# Antibody substitutions at a helical site on FliS

A proline set within a helix marks this site on FliS, a flagellar secretion chaperone from Burkholderiaceae. The binder is an antibody Fv. All structures and binding outcomes here are predictions, with no measured affinities to support them.

Target: MYAAHRAIGAYAQVGVETSVVDASPHRLIAMLFEAARAAISLASAAMQRGDVLVRLRAFDKVISIIGQGLQASLDRERGGEIATQLDTLYDYMLRRLLLANATNDAAILEEVDRLLAPLQEAWSEIGKPGVVAGHLSVVS

Starting design: VH: EVQLLESGGGLVQPGGSLRLSCAASGFTFSKYNMSWVRQAPGKGLEWVSAIYSNGGSTYYADSVKGRFTISRDNSKNTLYLQMNSLRAEDTAVYYCAKQSASGFYWGQGTLVTVSS VL: DIQMTQSPSSLSASVGDRVTITCRASQSIIIYLNWYQQKPGKAPKLLIYAAFFLKSGVPSRFSGSGSGTDFTLTISSLQPEDFATYYCQQTYNLKSYTFGQGTKVEIK

Predicted starting complex, target first:
């Protein structure tokens, strides 16, 4: 349900790291999940200490990773119902993040992190040797 | 491999007390929220209590609030349930559960019987 | 508390049948819905988490769908080892993790 060429392009566009250009499409999606959750943690810490500049930058980063990274990488033609449900879920996360940023609401950040956690875990499971997950894949 | 082993179940009279323990291994215990879930004979699953890894916030089902106390000792990788003022309706198998993003991971359960 | 209502409460089916179990939440739980299988005398076993992700090692004949308030567990071709009681669980409310009342599946 993630397209390999879209994953490579999306990772490059969000600018997470410059040193991991040769990583597999599966690894690139895994890194997007890691980066999104790290940016949420940074945003939450910045909110707690009143660091407005770091907060705004962290929100911009997580919004970019989810929308331009994870959501843009979806292959809706080959991903079927799961890709459609994920697309809707990413739209929901983006709306929640915009609200959290506008209202300075850390509870909404925790909500989005909770939604990302099972997706990240499911993605990690299909990357293991010998594991076949019919619902989640990178298509080339 | 996640392993959860409950102990401390047994027969107790109404109004009595019992302390359940759950020994955890195969994961970093201090990082995870934990729950107790019970199942009365022939009945469905009922969530009883949870304790969070951060600061130890605790939550209880209304049916046990004020009578049961959940606690944890991270240095011993052990979860506890102190059950006071026991009633016949507390008779159940009590399961220890690890809370993760991929759902609950369960122990084998320990039987508590509250009977005269 | 969020009430979880399963239907049917029990069913009988033949090997090879498609079986569908539903779970309805009293309010939106987004995708915070798990499905468990429990055989007599055993602890529950996780089948599906976050409404539609299959736990590693679970047969692909099991699938989950839904979001919000209405969720479905499907067994595409029932096998003899699938007779069990099935439970849904919401984990949306961080202060109360309620279960459905269970659905008993019997093989004819």
């Amino acid at each position: 349900m993630y397209a390999a060429h879209r994953a490579i392009g999306a990772y490059a566009q969000v600018g997470v790291e410059t040193s991991v250009v040769d990583a597999s499409p599966h690894r690139l999606i895994a890194m997007l999940f890691e980066a999104a959750r790290a940016a949420i943690s940074l945003a939450s810490a910045a909110m707690q200490r009143g660091d407005v500049l770091v907060r705004l930058r962290a929100f911009d980063k997580v919004i970019s990773i989810i929308g331009q990274g994870l959501q843009a990488s979806l292959d809706r033609e080959r991903g079927g119902e799961i890709a459609t449900q994920l697309d809707t879920l990413y739209d929901y996360m983006l709306r929640r993040l915009l609200l959290a940023n506008a209202t300075n609401d850390a509870a909404i950040l925790e909500e989005v992190d909770r939604l990302l956690a099972p997706l990240q875990e499911a993605w990690s499971e299909i990357g293991k040797p010998g594991v076949v997950a019919g619902h989640l894949s990178v298509v080339s | 491999e996640v392993q959860l082993l409950e102990s401390g179940g047994g027969l107790v009279q109404p109004g009595g007390s019992l302390r359940l323990s759950c020994a955890a291994s195969g994961f970093t215990f201090s990082k995870y929220n934990m729950s107790w879930v019970r199942q009365a004979p022939g009945k469905g699953l009922e969530w009883v209590s949870a304790i969070y890894s951060n600061g130890g916030s605790t939550y209880y089902a209304d049916s046990v609030k004020g009578r049961f106390t959940i606690s944890r000792d991270n240095s011993k990788n052990t979860l506890y349930l102190q059950m006071n003022s026991l009633r016949a309706e507390d008779t159940a198998v009590y399961y220890c559960a690890k809370q993760s993003a991929s759902g609950f991971y369960w122990g084998q359960g320990t039987l508590v019987t509250v009977s005269s | 508390d969020i009430q979880m209502t399963q239907s049917p409460s029990s069913l009988s089916a033949s090997v090879g049948d498609r079986v569908t179990i539903t779970c309805r939440a009293s309010q939106s739980i987004i995708i915070y819905l798990n499905w468990y299988q429990q055989k007599p005398g055993k602890a529950p076993k996780l089948l599906i988490y976050a409404a539609f992700f299959l736990k590693s090692g679970v047969p692909s004949r099991f699938s989950g769908s839904g979001s919000g308030t209405d969720f479905t567990l499907t067994i595409s071709s029932l096998q003899p080892e699938d007779f069990a009681t099935y439970y849904c669980q919401q984990t949306y409310n961080l202060k109360s993790y309620t279960f459905g009342q269970g659905t008993k599946v019997e093989i004819k």

That proline, Pro118, lies among leucines and alanines, flanked by charged Arg114 and Glu121. Binder residues carry a VH or VL prefix, and unprefixed residues belong to FliS. Numbering is sequential along each chain rather than following an antibody scheme. Each trial modifies the running best, initially the starting design, and is compared with it.

## 1. VH S102E

VH S102E is predicted to be very harmful. In CDR-H3, VH Ser102 hydrogen-bonds to Glu121 through both backbone and side chain, whereas the variant cannot be placed confidently on the target. Glutamate probably sets one negative charge against another where a small hydroxyl fits well.

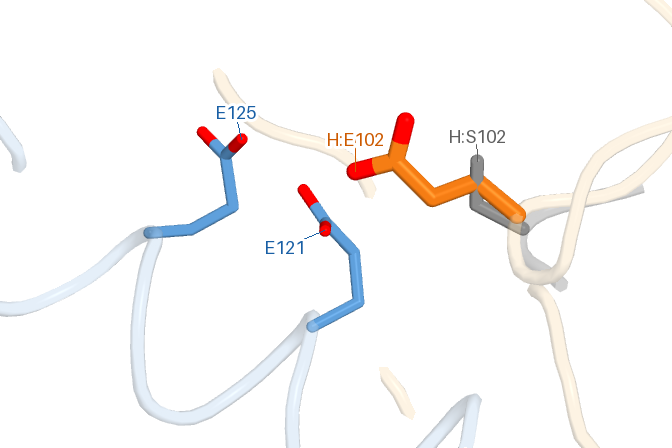
VH S102E near Glu121 and Glu125, with the old side chain gray, the new one orange and target residues blue. These views use one predicted model apiece and draw its polar contacts as dashes; only those that persist from model to model count as bonds in the text.

## 2. VL A50K + F52W + L54K

The prediction for VL A50K + F52W + L54K is also severe harm. In the original CDR-L2, VL Ala50 rests on Pro118, VL Phe52 lies against Ile82, Gln85 and Leu86, and VL Leu54 grazes His135. No reliable binding arrangement emerges afterward. Added bulk and charge may disrupt this largely nonpolar contact, but no single substitution can be blamed.

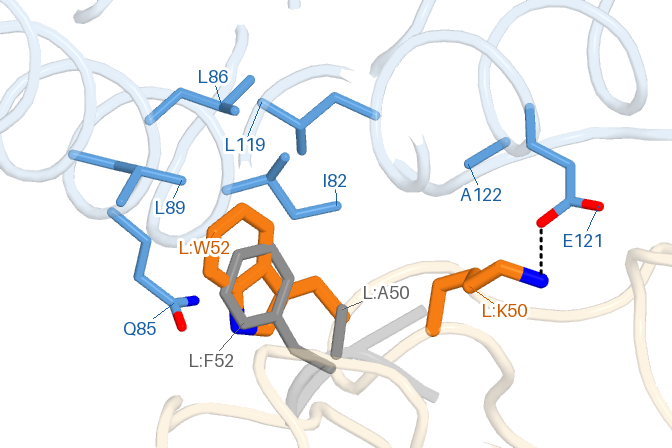
VL A50K and F52W with Ile82, Gln85, Leu86 and Leu89.

## 3. VH A101W

VH A101W is expected to do great harm. VH Ala101 in CDR-H3 sits against Ala117, and tryptophan leaves the docking uncertain. Contact between such short side chains suggests that the loop runs too close to the helix to admit an indole ring.

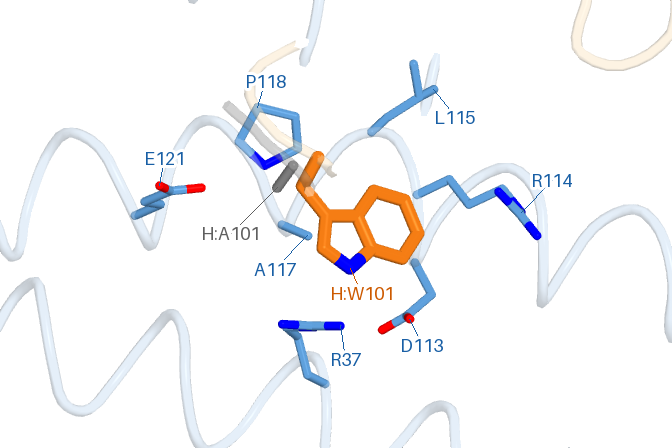
VH A101W near Arg114, Ala117, Pro118 and Glu121.

## 4. VL L94R

VL L94R is predicted to be helpful and becomes the running best. The CDR-L3 leucine lies against Arg114; arginine keeps that contact and adds a salt bridge to Glu110. Elsewhere, VL Lys55 pairs with Glu125. The new charge pairing plausibly outweighs the repulsion between VL Arg94 and Arg114.

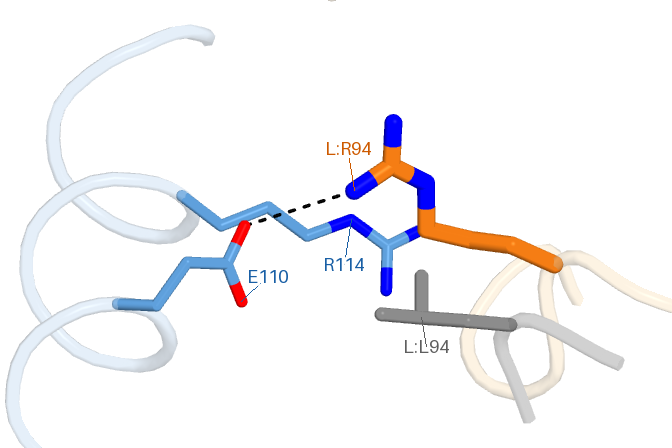
VL L94R beside Glu110 and Arg114.

## 5. VL I31H + Y32F + S56T

Together, VL I31H + Y32F + S56T are predicted to be harmless but no better, and are not kept. In CDR-L1, VL His31 retains the isoleucine's contacts with Leu89 and Leu115, while VL Phe32 still meets Arg114 and Leu115. In CDR-L2, VL Thr56 settles against Val131, which serine only brushes.

VH Ala101 gains a backbone hydrogen bond to Glu121, but the VL Tyr49 hydrogen bond to Ala122 and the VL Lys55 salt bridge disappear. Gains and losses may cancel.

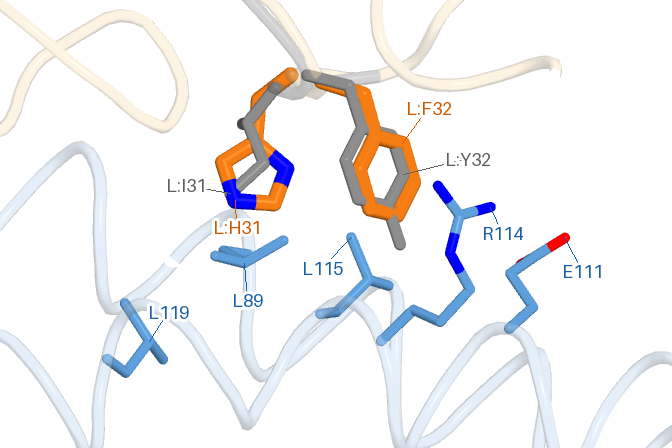
VL I31H and Y32F with Leu89, Arg114 and Leu115.

## 6. VL Y49H

Harm is the prediction for VL Y49H. The framework residue VL Tyr49 covers Pro118 and Ala122 and hydrogen-bonds to the Ala122 backbone. Histidine touches both residues but loses the bond, probably because it is shorter. Its smaller, more polar ring may also cover this surface less well.

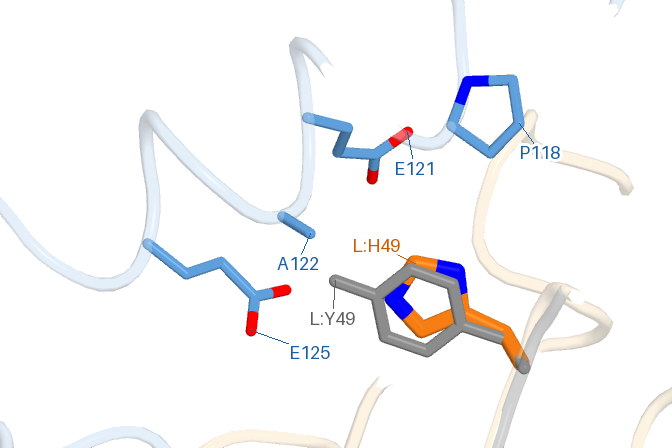
VL Y49H near Pro118 and Ala122.

## 7. VL F52Q

VL F52Q is predicted to be highly harmful. The phenyl ring lies across Ile82, Gln85 and Leu86, and with glutamine the model finds no convincing placement for the antibody. A flexible, polar amide is likely a poor replacement on this mostly hydrophobic patch.

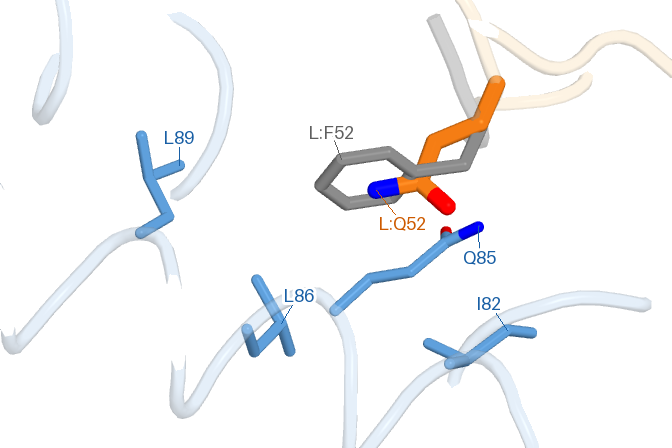
VL F52Q with Ile82, Gln85, Leu86 and Leu89.

## 8. VL F53Y

Although it adds only a hydroxyl, VL F53Y is predicted to be very harmful. VL Phe53 in CDR-L2 nestles among Leu86, Leu119, Ala122 and Leu136, while the tyrosine variant has no dependable docking. The hydroxyl may crowd these nonpolar neighbors or be buried without a hydrogen-bond partner.

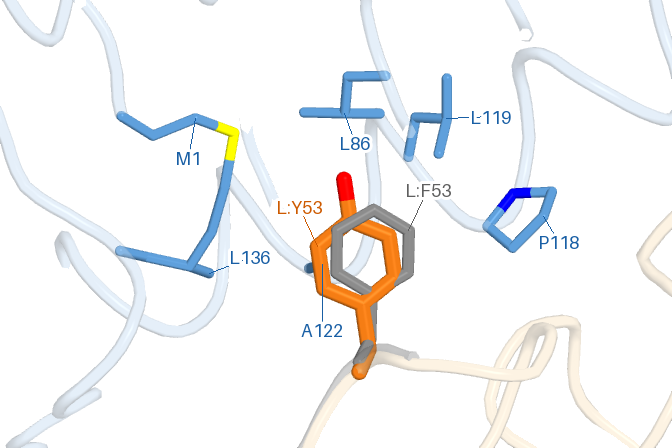
VL F53Y among Leu86, Leu119, Ala122 and Leu136.

## 9. VL K55R

VL K55R comes out as harmless in the prediction, with no gain, so lysine stays. VL Lys55 in CDR-L2 forms a salt bridge with Glu125, whereas arginine makes no lasting target contact. That bridge therefore appears to contribute little.

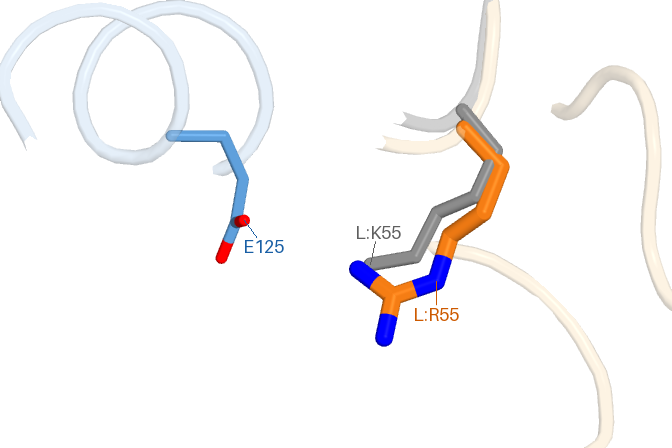
VL K55R near Glu125.

## 10. VL Y32F

On its own, VL Y32F is predicted to be very helpful and joins VL L94R in the running best. Both rings lie against Arg114 and Leu115, so the contacts do not explain the gain. One possibility is that phenylalanine avoids the cost of stripping water from a hydroxyl. The neutral result in trial 5 suggests that the accompanying substitutions there masked the benefit.

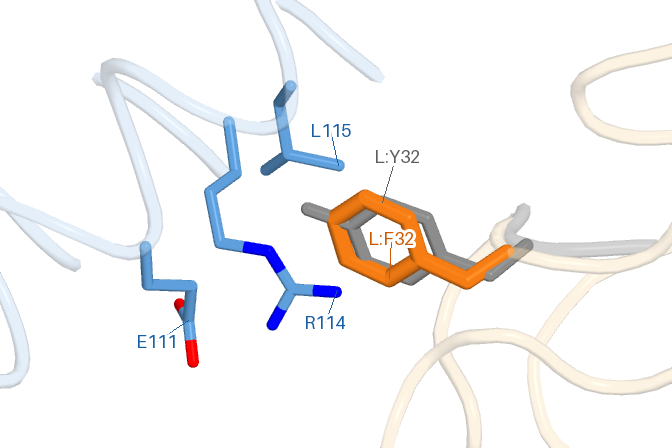
VL Y32F with Glu111, Arg114 and Leu115.

## 11. VL F32A + F53R + K55R

Severe harm is predicted for VL F32A + F53R + K55R. Beforehand, VL Phe32 covers Arg114 and Leu115, VL Phe53 meets Leu119, Ala122 and Leu136, and VL Lys55 pairs with Glu125. The variant cannot be positioned reliably. Since VL K55R alone is tolerated, the likelier causes are the lost ring at VL position 32 and the charge introduced among leucines at VL position 53.

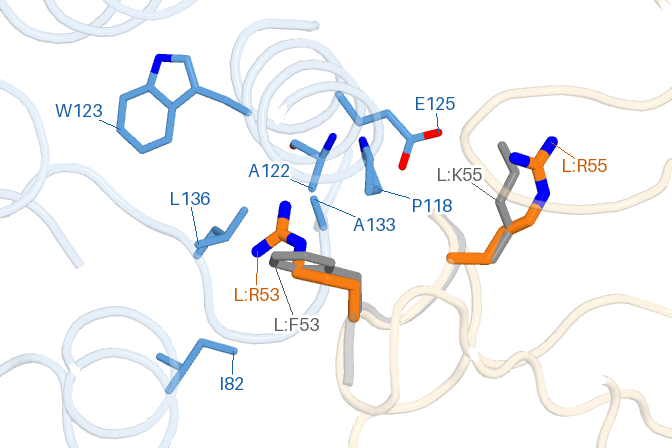
VL F53R and K55R, laid onto the earlier design's pose, near Ala122, Glu125 and Leu136.

## 12. VL F32I

VL F32I is expected to be harmful. Isoleucine keeps the phenylalanine's contact with Leu115 but gives up Arg114. VL Ile31 also leaves Leu115, and VL Thr91 loses its backbone hydrogen bond to Arg114, although VL Tyr92 gains a hydrogen bond to Glu111. Hydrophobicity alone seems insufficient: a flat ring may be needed to span both target residues.

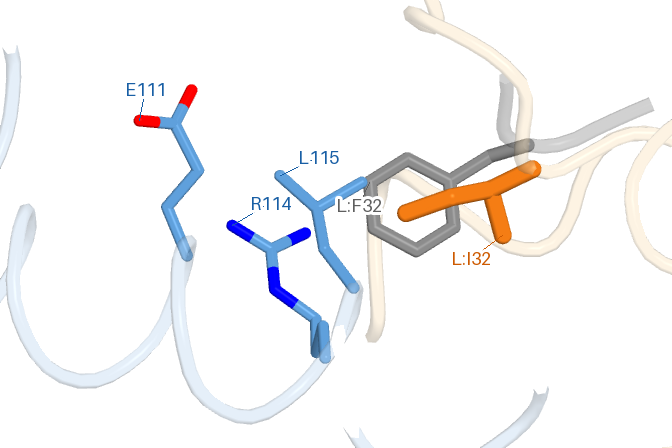
VL F32I beside Glu111, Arg114 and Leu115.

## 13. VH S100K + F104W + VL F53I

The combination VH S100K + F104W + VL F53I is predicted to be helpful, and all three enter the running best. In CDR-H3, VH Lys100 just reaches Glu121, where serine has no steady contact, and neither residue at VH position 104 engages FliS consistently. VL Ile53 keeps Ala122 but loses the phenylalanine's contacts with Leu119 and Leu136.

Hydrogen bonds to Glu121 form from the VH Ala101 backbone and return from VH Ser102, while the VL Tyr49 hydrogen bond and VL Lys55 salt bridge are lost. A better-seated CDR-H3 may explain the gain, but the credit cannot be divided among the substitutions.

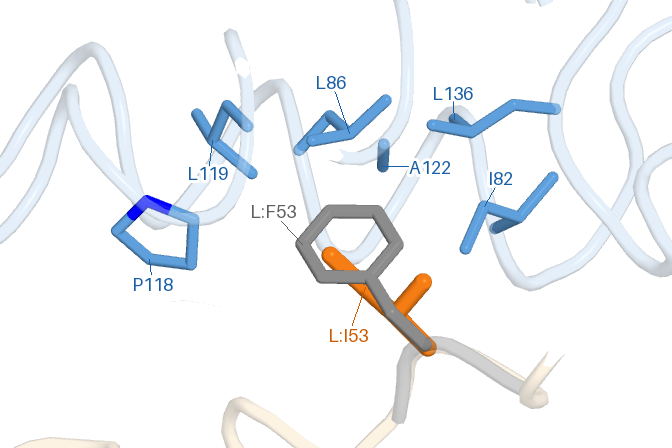
VL F53I with Leu119, Ala122 and Leu136.

## 14. VL I30Y

The model rates VL I30Y as very harmful. VL Ile30 in CDR-L1 touches the target's Tyr92, Glu111 and Leu115, but tyrosine retains only the contact with target Tyr92. The long ring probably cannot tuck in where the compact, branched side chain fits.

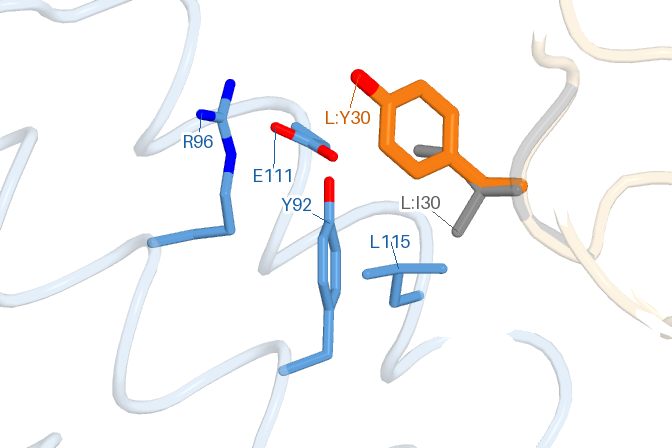
VL I30Y near the target's Tyr92, Glu111 and Leu115.

## 15. VH S102R + VL F32V + S56N

VH S102R + VL F32V + S56N is predicted to do substantial harm. It replaces the serine bonded to Glu121, the ring against Arg114 and Leu115, and a serine that skims Glu125, Val131 and Val132. No trustworthy complex results. Arginine may be too long despite its complementary charge, and valine likely shares isoleucine's shortcomings, but their effects are not separated.

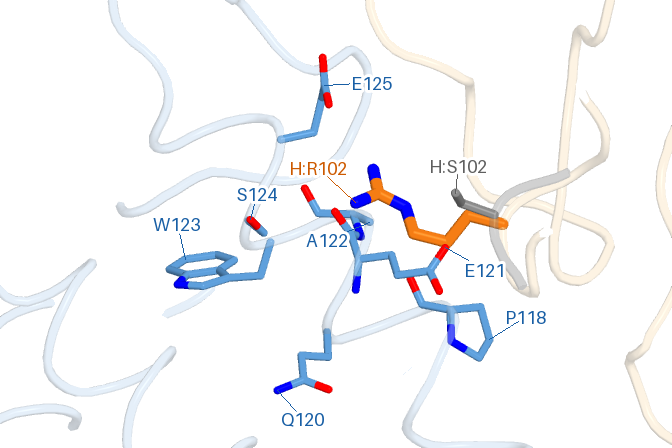
VH S102R, laid onto the earlier design's pose, near Glu121 and Glu125.

## 16. VH S102H

VH S102H is predicted to be harmful. Histidine still touches Glu121 but loses the serine's hydrogen bonds. The VH Ala101 backbone bond to Glu121 also goes, as does the contact between VL Phe52 and Leu89. Together with the glutamate and arginine variants, this suggests that larger side chains disturb the loop's approach to Glu121.

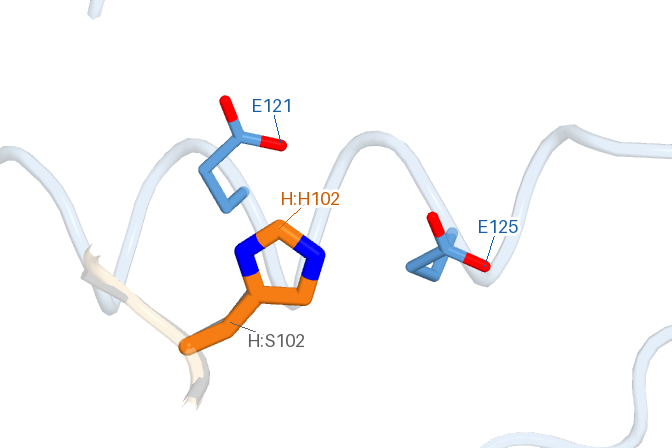
VH S102H beside Glu121 and Glu125.

## The final design

The overall best is the design from trial 13, carrying VH S100K + F104W and VL Y32F + F53I + L94R. It is predicted to bind far better than the starting design, and its interface is modelled with confidence.

Final design: VH: EVQLLESGGGLVQPGGSLRLSCAASGFTFSKYNMSWVRQAPGKGLEWVSAIYSNGGSTYYADSVKGRFTISRDNSKNTLYLQMNSLRAEDTAVYYCAKQKASGWYWGQGTLVTVSS VL: DIQMTQSPSSLSASVGDRVTITCRASQSIIIFLNWYQQKPGKAPKLLIYAAFILKSGVPSRFSGSGSGTDFTLTISSLQPEDFATYYCQQTYNRKSYTFGQGTKVEIK

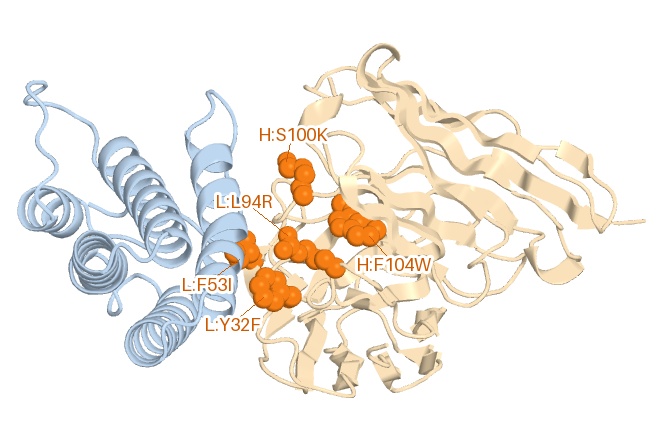
The final complex, with FliS pale blue, the antibody pale orange and side chains that differ from the start as orange spheres.

## What FliS wants from a binder

The predictions favor closely fitted nonpolar side chains across the helices: isoleucine at VL position 30 against Leu115, phenylalanine at VL position 32 across Arg114 and Leu115, and phenylalanine at VL position 52 on Ile82, Gln85, Leu86 and Leu89. Over Pro118 and Ala122, VL Tyr49 is preferred to histidine. VL position 53 appears to need a nonpolar residue, either phenylalanine or, in the final combination, isoleucine.

On the polar side, they favor small VH Ala101 and VH Ser102 for hydrogen bonding to Glu121, and VL Arg94 for pairing with Glu110. The salt bridge to Glu125 seems dispensable.

The predictions argue against extra bulk at VH positions 101 and 102 or VL position 30, polar groups at VL positions 52 and 53, and loss of the ring at VL position 32.